# Side-chain replacements in a minibinder against restriction endonuclease subunit S

The target was restriction endonuclease subunit S from *Helicobacter heilmannii*, possibly a single domain of it.

Target sequence: MEGLEHLPAGWGVKRLYDVAFQPKDRIRISHLTPKNYVGVDNLLQNGQGKREATFIPKGNAKTSGYAQNDILIGNIRPYLKKIWLADTEGGTNGDVVVLRVRNAGVVAPRFLYYVLRRDAFFDYMMRFIKGVKMPRGDKKAILNFKIPLPPLPEQHAIAA

Starting minibinder sequence: QFVRYGLGLPEEDEEAYVERAEEELGEEGADRALRILASLSPRDDDERYLLFQHILSAVAAAQ

Predicted complex (target, then binder):
């Protein structure tokens, strides 16, 4: 990310790995609804959130889960900039990346969402894509993305 | 191991389908799902992905 050497006093630089992780939560498919299931197809482009799902998996299995304040990122065609800050819990699948802050007293989820919804992050994802027709990002490379990290009060002011 | 299923896709695109299927279903389930997908004639890339999601769900339910 450009400009990280020119940060205001009191600001740091962190990798996503240092401030967030990809949770391993599972949810029963029987608990999924059009409002709480998220696939790449119901994430809206350009950071506009999501719509209700038209496809929900069926069966007796579990799928990946997410919680309120998790950040969900479409991993197919990163140039579409599909990202959503979850306001409830629910389920998703392996083509959506889920990021959860490690410590909300260090990084506010809304601030992280604000940073990640910008072009710089999706341009970074595009550097590690595989595939021609439906390029997929590299989920591990995402965690190496560097972010500016102001003190928490400034985080809240920026994300307000 | 990469297995060619004749999806009519560039190698990396087919590989991505294989990887997703294996993550969700394991090797045997993925093989079944991808053979089913290969037997269909989707109109475009988006329809293929939607059909794939339905197939993954169906194979998972059968396991």
């Amino acid at each position: 990310m450009e400009g990280l050497e020119h940060l205001p006093a009191g600001w740091g630089v962190k990798r996503l790995y240092d401030v967030a992780f990809q949770p391993k939560d599972r949810i029963r498919i029987s608990h999924l609804t059009p409002k709480n299931y998220v696939g790449v197809d119901n994430l809206l482009q350009n950071g506009q959130g999501k719509r209700e799902a038209t496809f929900i998996p069926k069966g007796n299995a579990k799928t990946s889960g997410y919680a309120q304040n998790d950040i969900l990122i479409g991993n197919i065609r990163p140039y579409l900039k599909k990202i959503w800050l979850a306001d409830t819990e629910g389920g998703t699948n392996g083509d959506v990346v889920v990021l959860r802050v490690r410590n909300a007293g260090v990084v506010a989820p809304r601030f992280l969402y604000y940073v990640l919804r910008r072009d710089a992050f999706f341009d970074y994802m595009m550097r590690f894509i595989k595939g021609v027709k439906m390029p997929r990002g590299d989920k591990k490379a995402i965690l190496n993305f560097k972010i500016p990290l102001p003190p928490l009060p400034e985080q809240h002011a920026i994300a307000a | 191991q990469f297995v060619r299923y004749g999806l009519g896709l560039p190698e990396e695109d087919e590989e991505a389908y294989v990887e997703r299927a294996e993550e969700e279903l394991g090797e045997e389930g993925a093989d079944r799902a991808l053979r089913i997908l290969a037997s269909l004639s989707p109109r475009d890339d988006d329809e293929r992905y939607l059909l794939f999601q339905h197939i993954l769900s169906a194979v998972a339910a059968a396991q």

Every structure and binding outcome described here came from computation, and nothing was measured experimentally.

## Contacts around target K133 and M134

The first trial, L9->Y, scored below the starting sequence, which remained the working design. In its binder loop, L9 had rested against target K133, and tyrosine reached M134 as well. The added contact did not explain the decline.

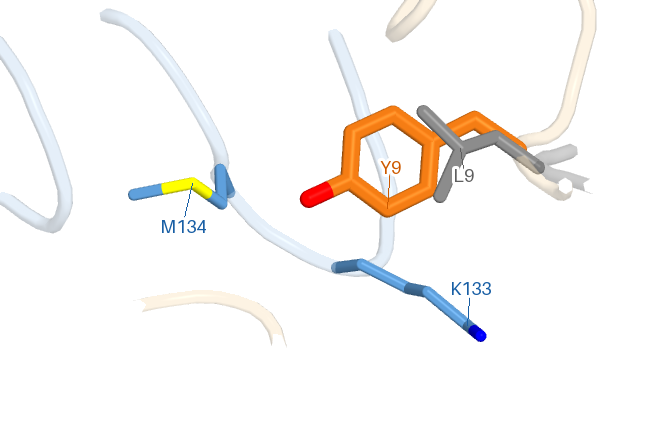
L9->Y is shown beside target K133 and M134, with the old side chain gray, the new one orange and target residues blue. Throughout, dashed lines are the polar contacts of just the one model drawn; the description keeps to bonds found in a majority of the models.

Combining D45->L and Y49->H in binder helix 3 was expected to reduce affinity greatly. D45 had formed a salt bridge with target K133, while Y49 lay against target V40, I76 and M134 and hydrogen-bonded to D95. The variant could not be placed reliably. Either the lost charge or the smaller ring could have been responsible.

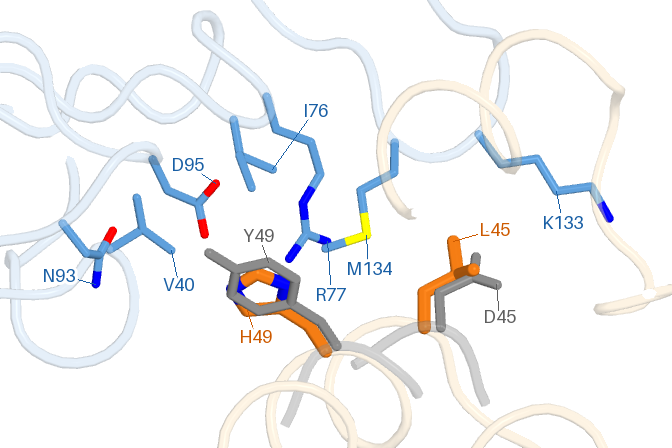
D45->L and Y49->H are shown with target residues including V40, I76, D95, K133 and M134.

D13->E with Q53->G also ranked far worse. Binder D13, in helix 1, had hydrogen-bonded to the backbone of target V132, K133 and M134, and Q53, in helix 3, had touched target F55. No dependable binding position emerged. A longer side chain may have misplaced the carboxylate, although glycine could also have loosened helix 3.

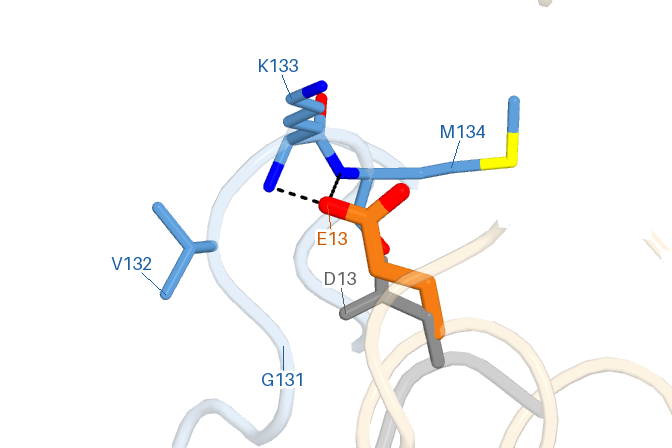
D13->E is shown beside target G131, V132, K133 and M134.

The pair A16->Y and R43->E was expected to enhance affinity, and became the working design. In helix 1, A16 had touched only target R136, whereas tyrosine also met I76, D95 and M134 and hydrogen-bonded to D95. Binder E15 gained a salt bridge with target R136, and binder E12 gained contacts with K130 and R136. Loop position 43 had no persistent target contact in either form. A ring covering nonpolar surface while its hydroxyl met a carboxylate was a plausible explanation, but neither replacement was tested alone.

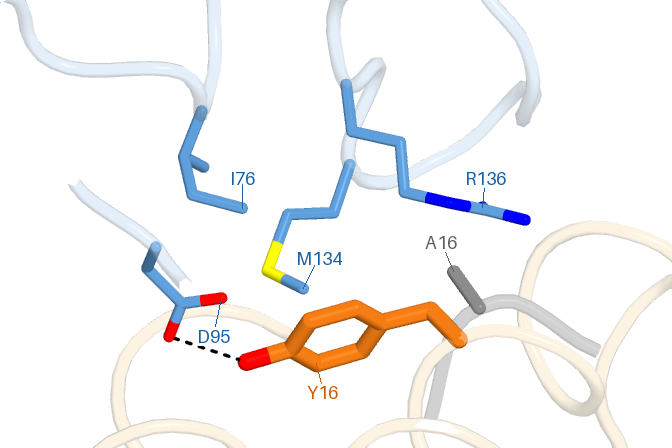
A16->Y is shown with target I76, D95, M134 and R136.

## Helix 3 beside target F55

With F2->R and H54->R, the design was expected to be a weaker binder. Position 2, in a binder loop, made no lasting target contact before or after. Arginine at 54 touched target F55, as histidine had, but binder S57 lost contact with that ring and binder E15 lost its salt bridge to target R136.

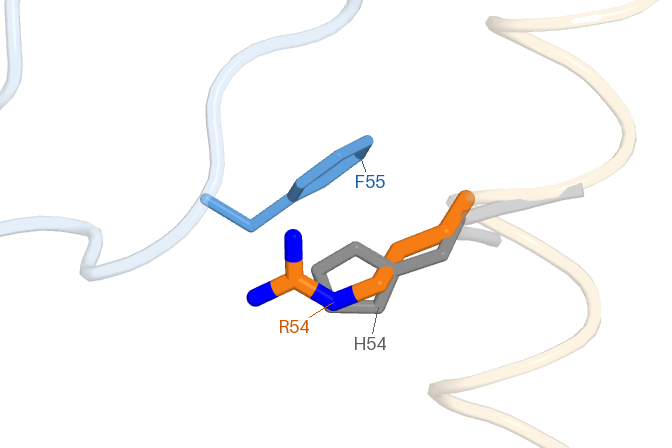
H54->R, from the paired replacement, is shown beside target F55.

H54->R alone likewise scored below the working design, so the decline did not require F2->R. Contact with target F55 persisted, and binder L50 gained contact with target D41. A compact histidine ring may have suited the phenylalanine better than a long, charged chain.

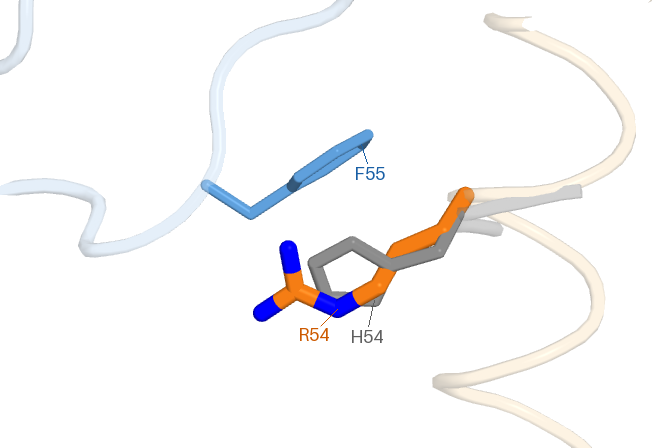
The single replacement H54->R is shown beside target F55.

## The target's 130–136 loop and the F55 surface

D13->H together with A61->S ranked far worse. Histidine hydrogen-bonded to the backbone of target K133 but no longer to V132 or M134, and binder L9 and P10 lost contact with K133. In helix 3, A61 had only grazed target K58 and G59, while serine hydrogen-bonded to the K58 backbone. Any benefit from that bond was probably outweighed by the disruption around position 13.

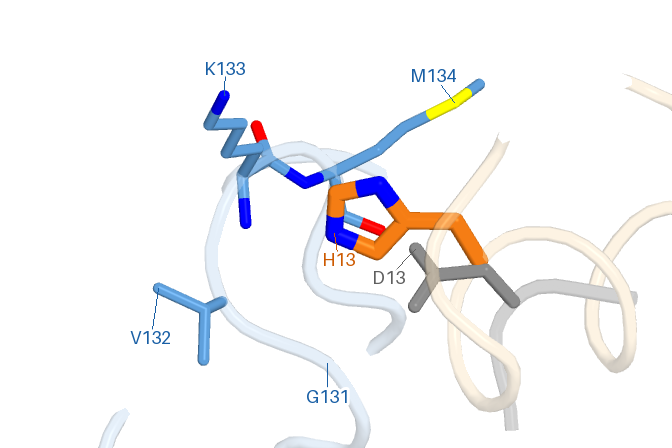
D13->H is shown with target G131, V132, K133 and M134.

Y17->L with Q53->M was expected to reduce affinity. Both positions kept their partners, target M134 for 17 in helix 1 and target F55 for 53. However, the bridge from binder E15 to target R136 disappeared, binder Y16 and Y49 lost nonpolar contacts, and binder R48 came close to the similarly charged target K133. These shifts could not be assigned to either replacement.

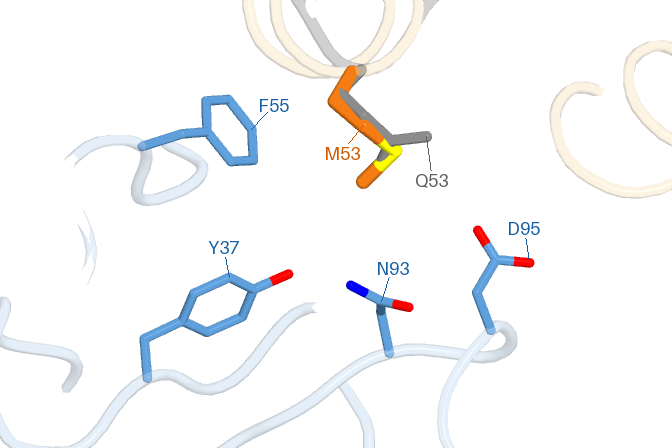
Q53->M is shown with target Y37, F55, N93 and D95.

Y16->D gave a design expected to be a much weaker binder. Tyrosine had spanned target I76, D95, M134 and R136, and with aspartate the binding position became uncertain. The replacement probably both uncovered nonpolar surface and put a negative charge near target D95. It showed that this position was sensitive, without establishing how much tyrosine had gained over alanine.

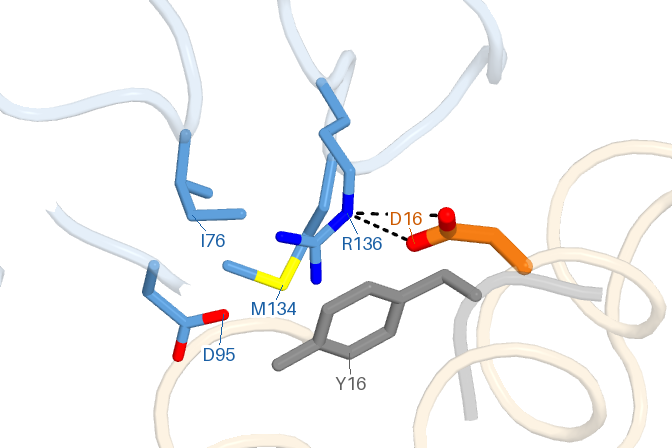
Y16->D is shown with target I76, D95, M134 and R136.

D13->G alone scored far below the working design. Glycine made no persistent target contact, and binder L9, P10 and E12 also lost contacts with the target loop. New salt bridges from binder E19 to target K130 and R136 did not compensate. Aspartate therefore appeared to anchor this region, presumably by accepting hydrogen bonds from successive backbone NH groups, although glycine may also have destabilized the helix.

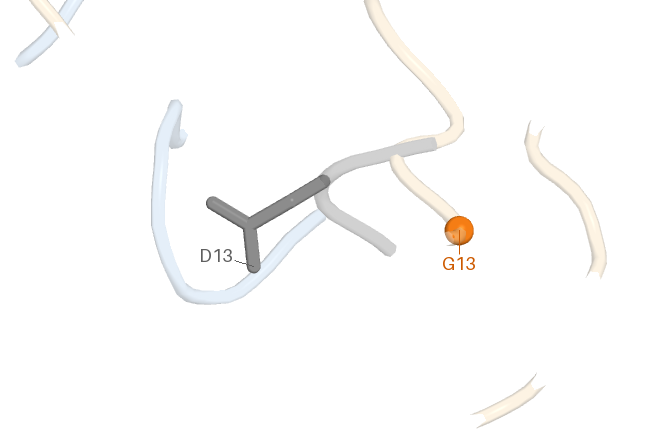
D13->G is shown with the old binder laid onto the new pose, and no target residue is close enough to be drawn.

The next trial, E15->Q with Q53->A, ranked worse. In helix 1, neutral glutamine gave up the salt bridge to target R136, while alanine at 53 still touched target F55. Binder Y16 and Y17 also lost contact with target M134. The missing charge was a plausible cause, but the shorter side chain at 53 could have contributed.

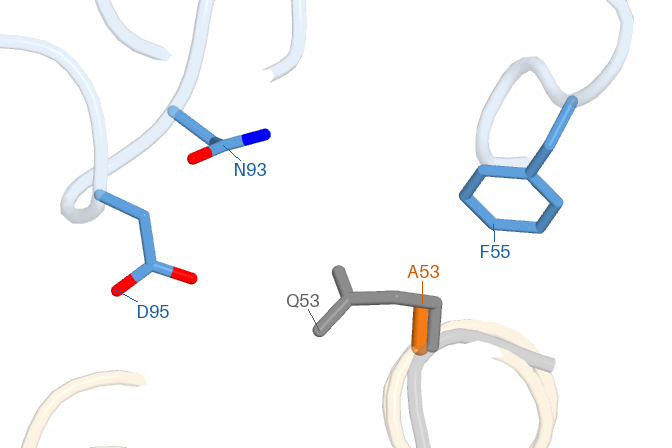
Q53->A is shown with target F55, N93 and D95.

S57->D left predicted affinity essentially unchanged and was not retained. In helix 3, serine had touched target F55 and P57 and hydrogen-bonded to the K58 backbone. Aspartate preserved all of this and also bonded to the G59 backbone. Either small polar side chain seemed adequate, perhaps because the cost of stripping water from a carboxylate offset the extra bond.

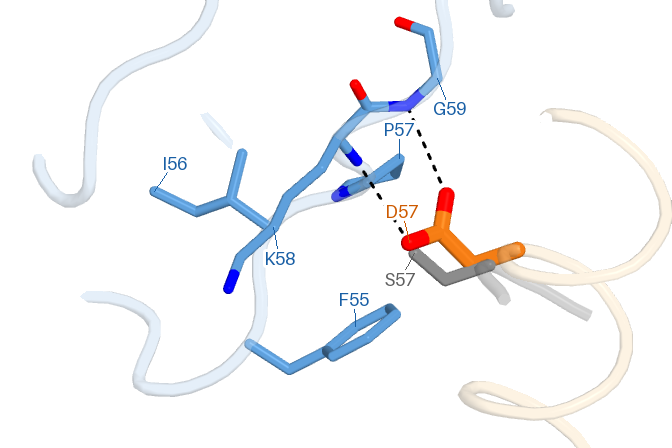
S57->D is shown with target F55, I56, P57, K58 and G59.

Pairing Q53->M with S57->A was expected to reduce affinity sharply. Both residues still touched target F55, but alanine lost the contact with target P57 and the hydrogen bond to K58. Contacts from binder helix 1 to target M134 and R136 were also lost. The larger decline than in the earlier Q53->M trial suggested a role for the serine hydroxyl, though S57->A was never isolated.

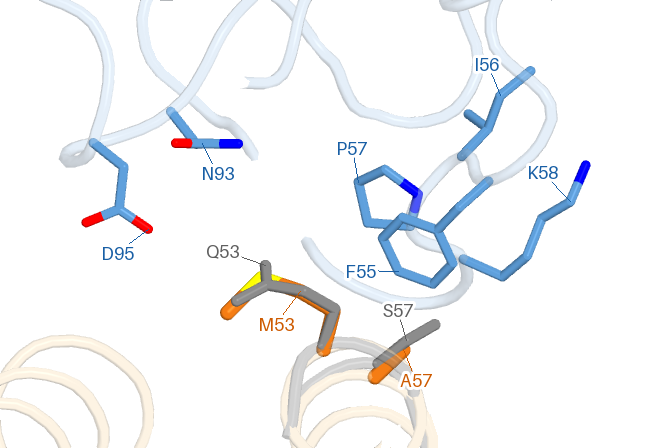
Q53->M and S57->A are shown with target residues including F55, P57 and K58.

E12->R with D13->S ranked far worse. In helix 1, E12 had touched target K130, hydrogen-bonded to the G131 backbone and bonded through its own backbone to R136. The variant had no trustworthy placement. Arginine brought positive charge toward an already basic loop, and serine probably could not reproduce the bonding of D13, so either might have been damaging.

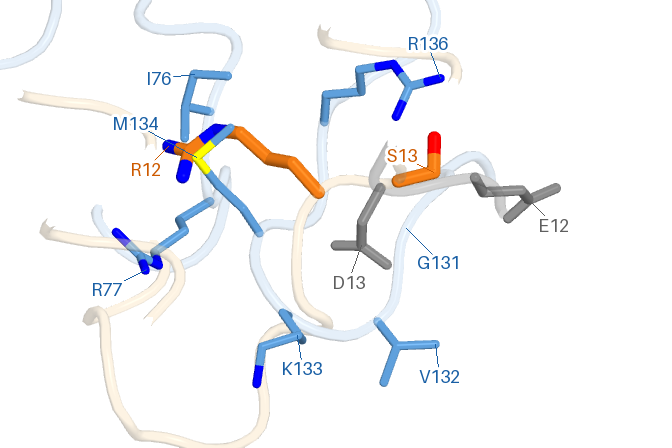
E12->R and D13->S are shown with the variant laid onto the earlier design's pose, near target G131, V132, K133, M134 and R136.

## The margins of the interface

L51->A was expected to enhance affinity, and was carried into the working design. Neither residue at this helix 3 position made sustained contact with the target, so the contacts offered no explanation. An indirect effect on the binder's own fold was possible.

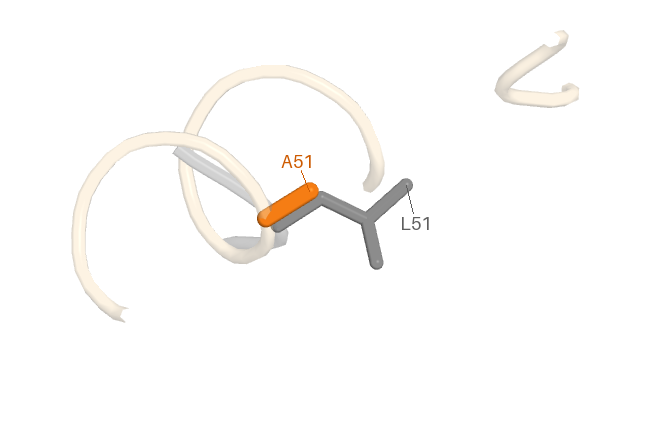
L51->A is shown, with no target residue close enough to be drawn.

L50->V ranked about level with the working design and was not kept. Both leucine and valine only brushed target D41, consistent with this helix 3 position contributing little to the interface.

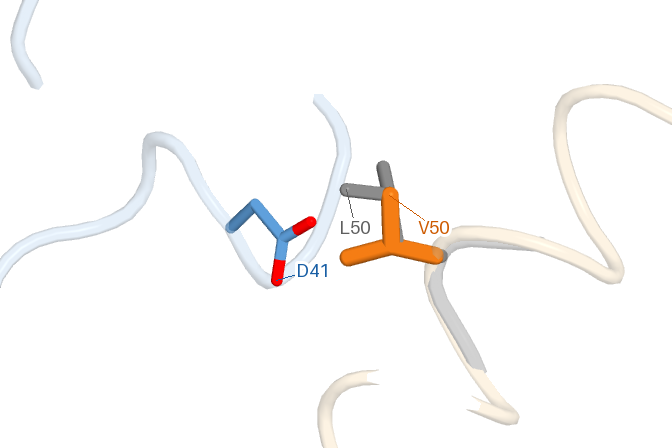
L50->V is shown beside target D41.

E24->Q scored below the working design. In helix 1, glutamate had made marginal contact with target G94, while glutamine had no regular partner, and binder Y17 lost contact with target M134. These small changes did not clearly account for the outcome.

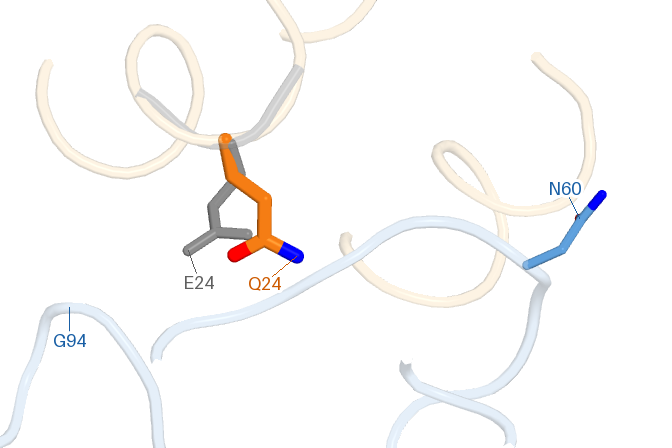
E24->Q is shown with target N60 and G94.

## What the predictions favored

The best design overall carried A16->Y, R43->E and L51->A. It ranked far better than the start, and its interface was predicted with confidence.

Final sequence: QFVRYGLGLPEEDEEYYVERAEEELGEEGADRALRILASLSPEDDDERYLAFQHILSAVAAAQ

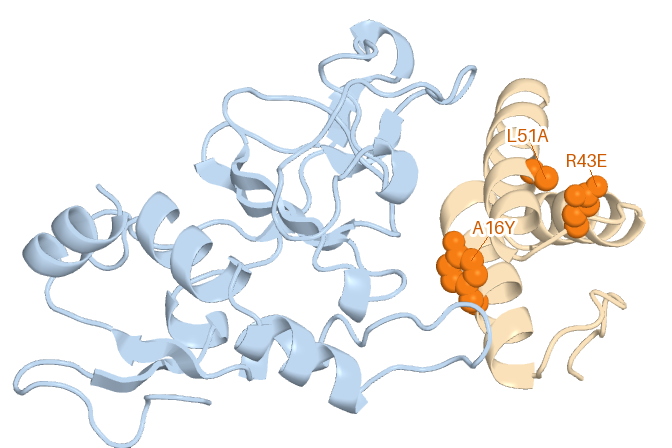
The whole final complex is shown with the target pale blue, the binder pale orange and side chains differing from the start as orange spheres.

The predictions favored a short carboxylate at binder position 13, against the backbone of target V132 to M134. Every variant lacking it ranked far worse, including the single replacement with glycine. They also favored tyrosine at binder 16, covering target I76 and M134 and bonding to D95, which binder Y49 and R20 engaged as well. Acidic binder residues complemented the target's basic side chains, with E15 meeting R136, D45 meeting K133 and D46 meeting R77, although none of these bridges was tested alone.

Along helix 3, the favored arrangement kept binder Q53 and H54 against target F55, with serine or aspartate at binder 57 bonding to the target K58 backbone. Alanine was preferred to leucine at binder 51, and leucine retained the edge over tyrosine at 9. The predictions argued against aspartate at 16, arginine at 54 and glutamine at 24, and less conclusively against removing acidic residues facing the target's basic loop. Extra contacts alone were no assurance of higher predicted affinity.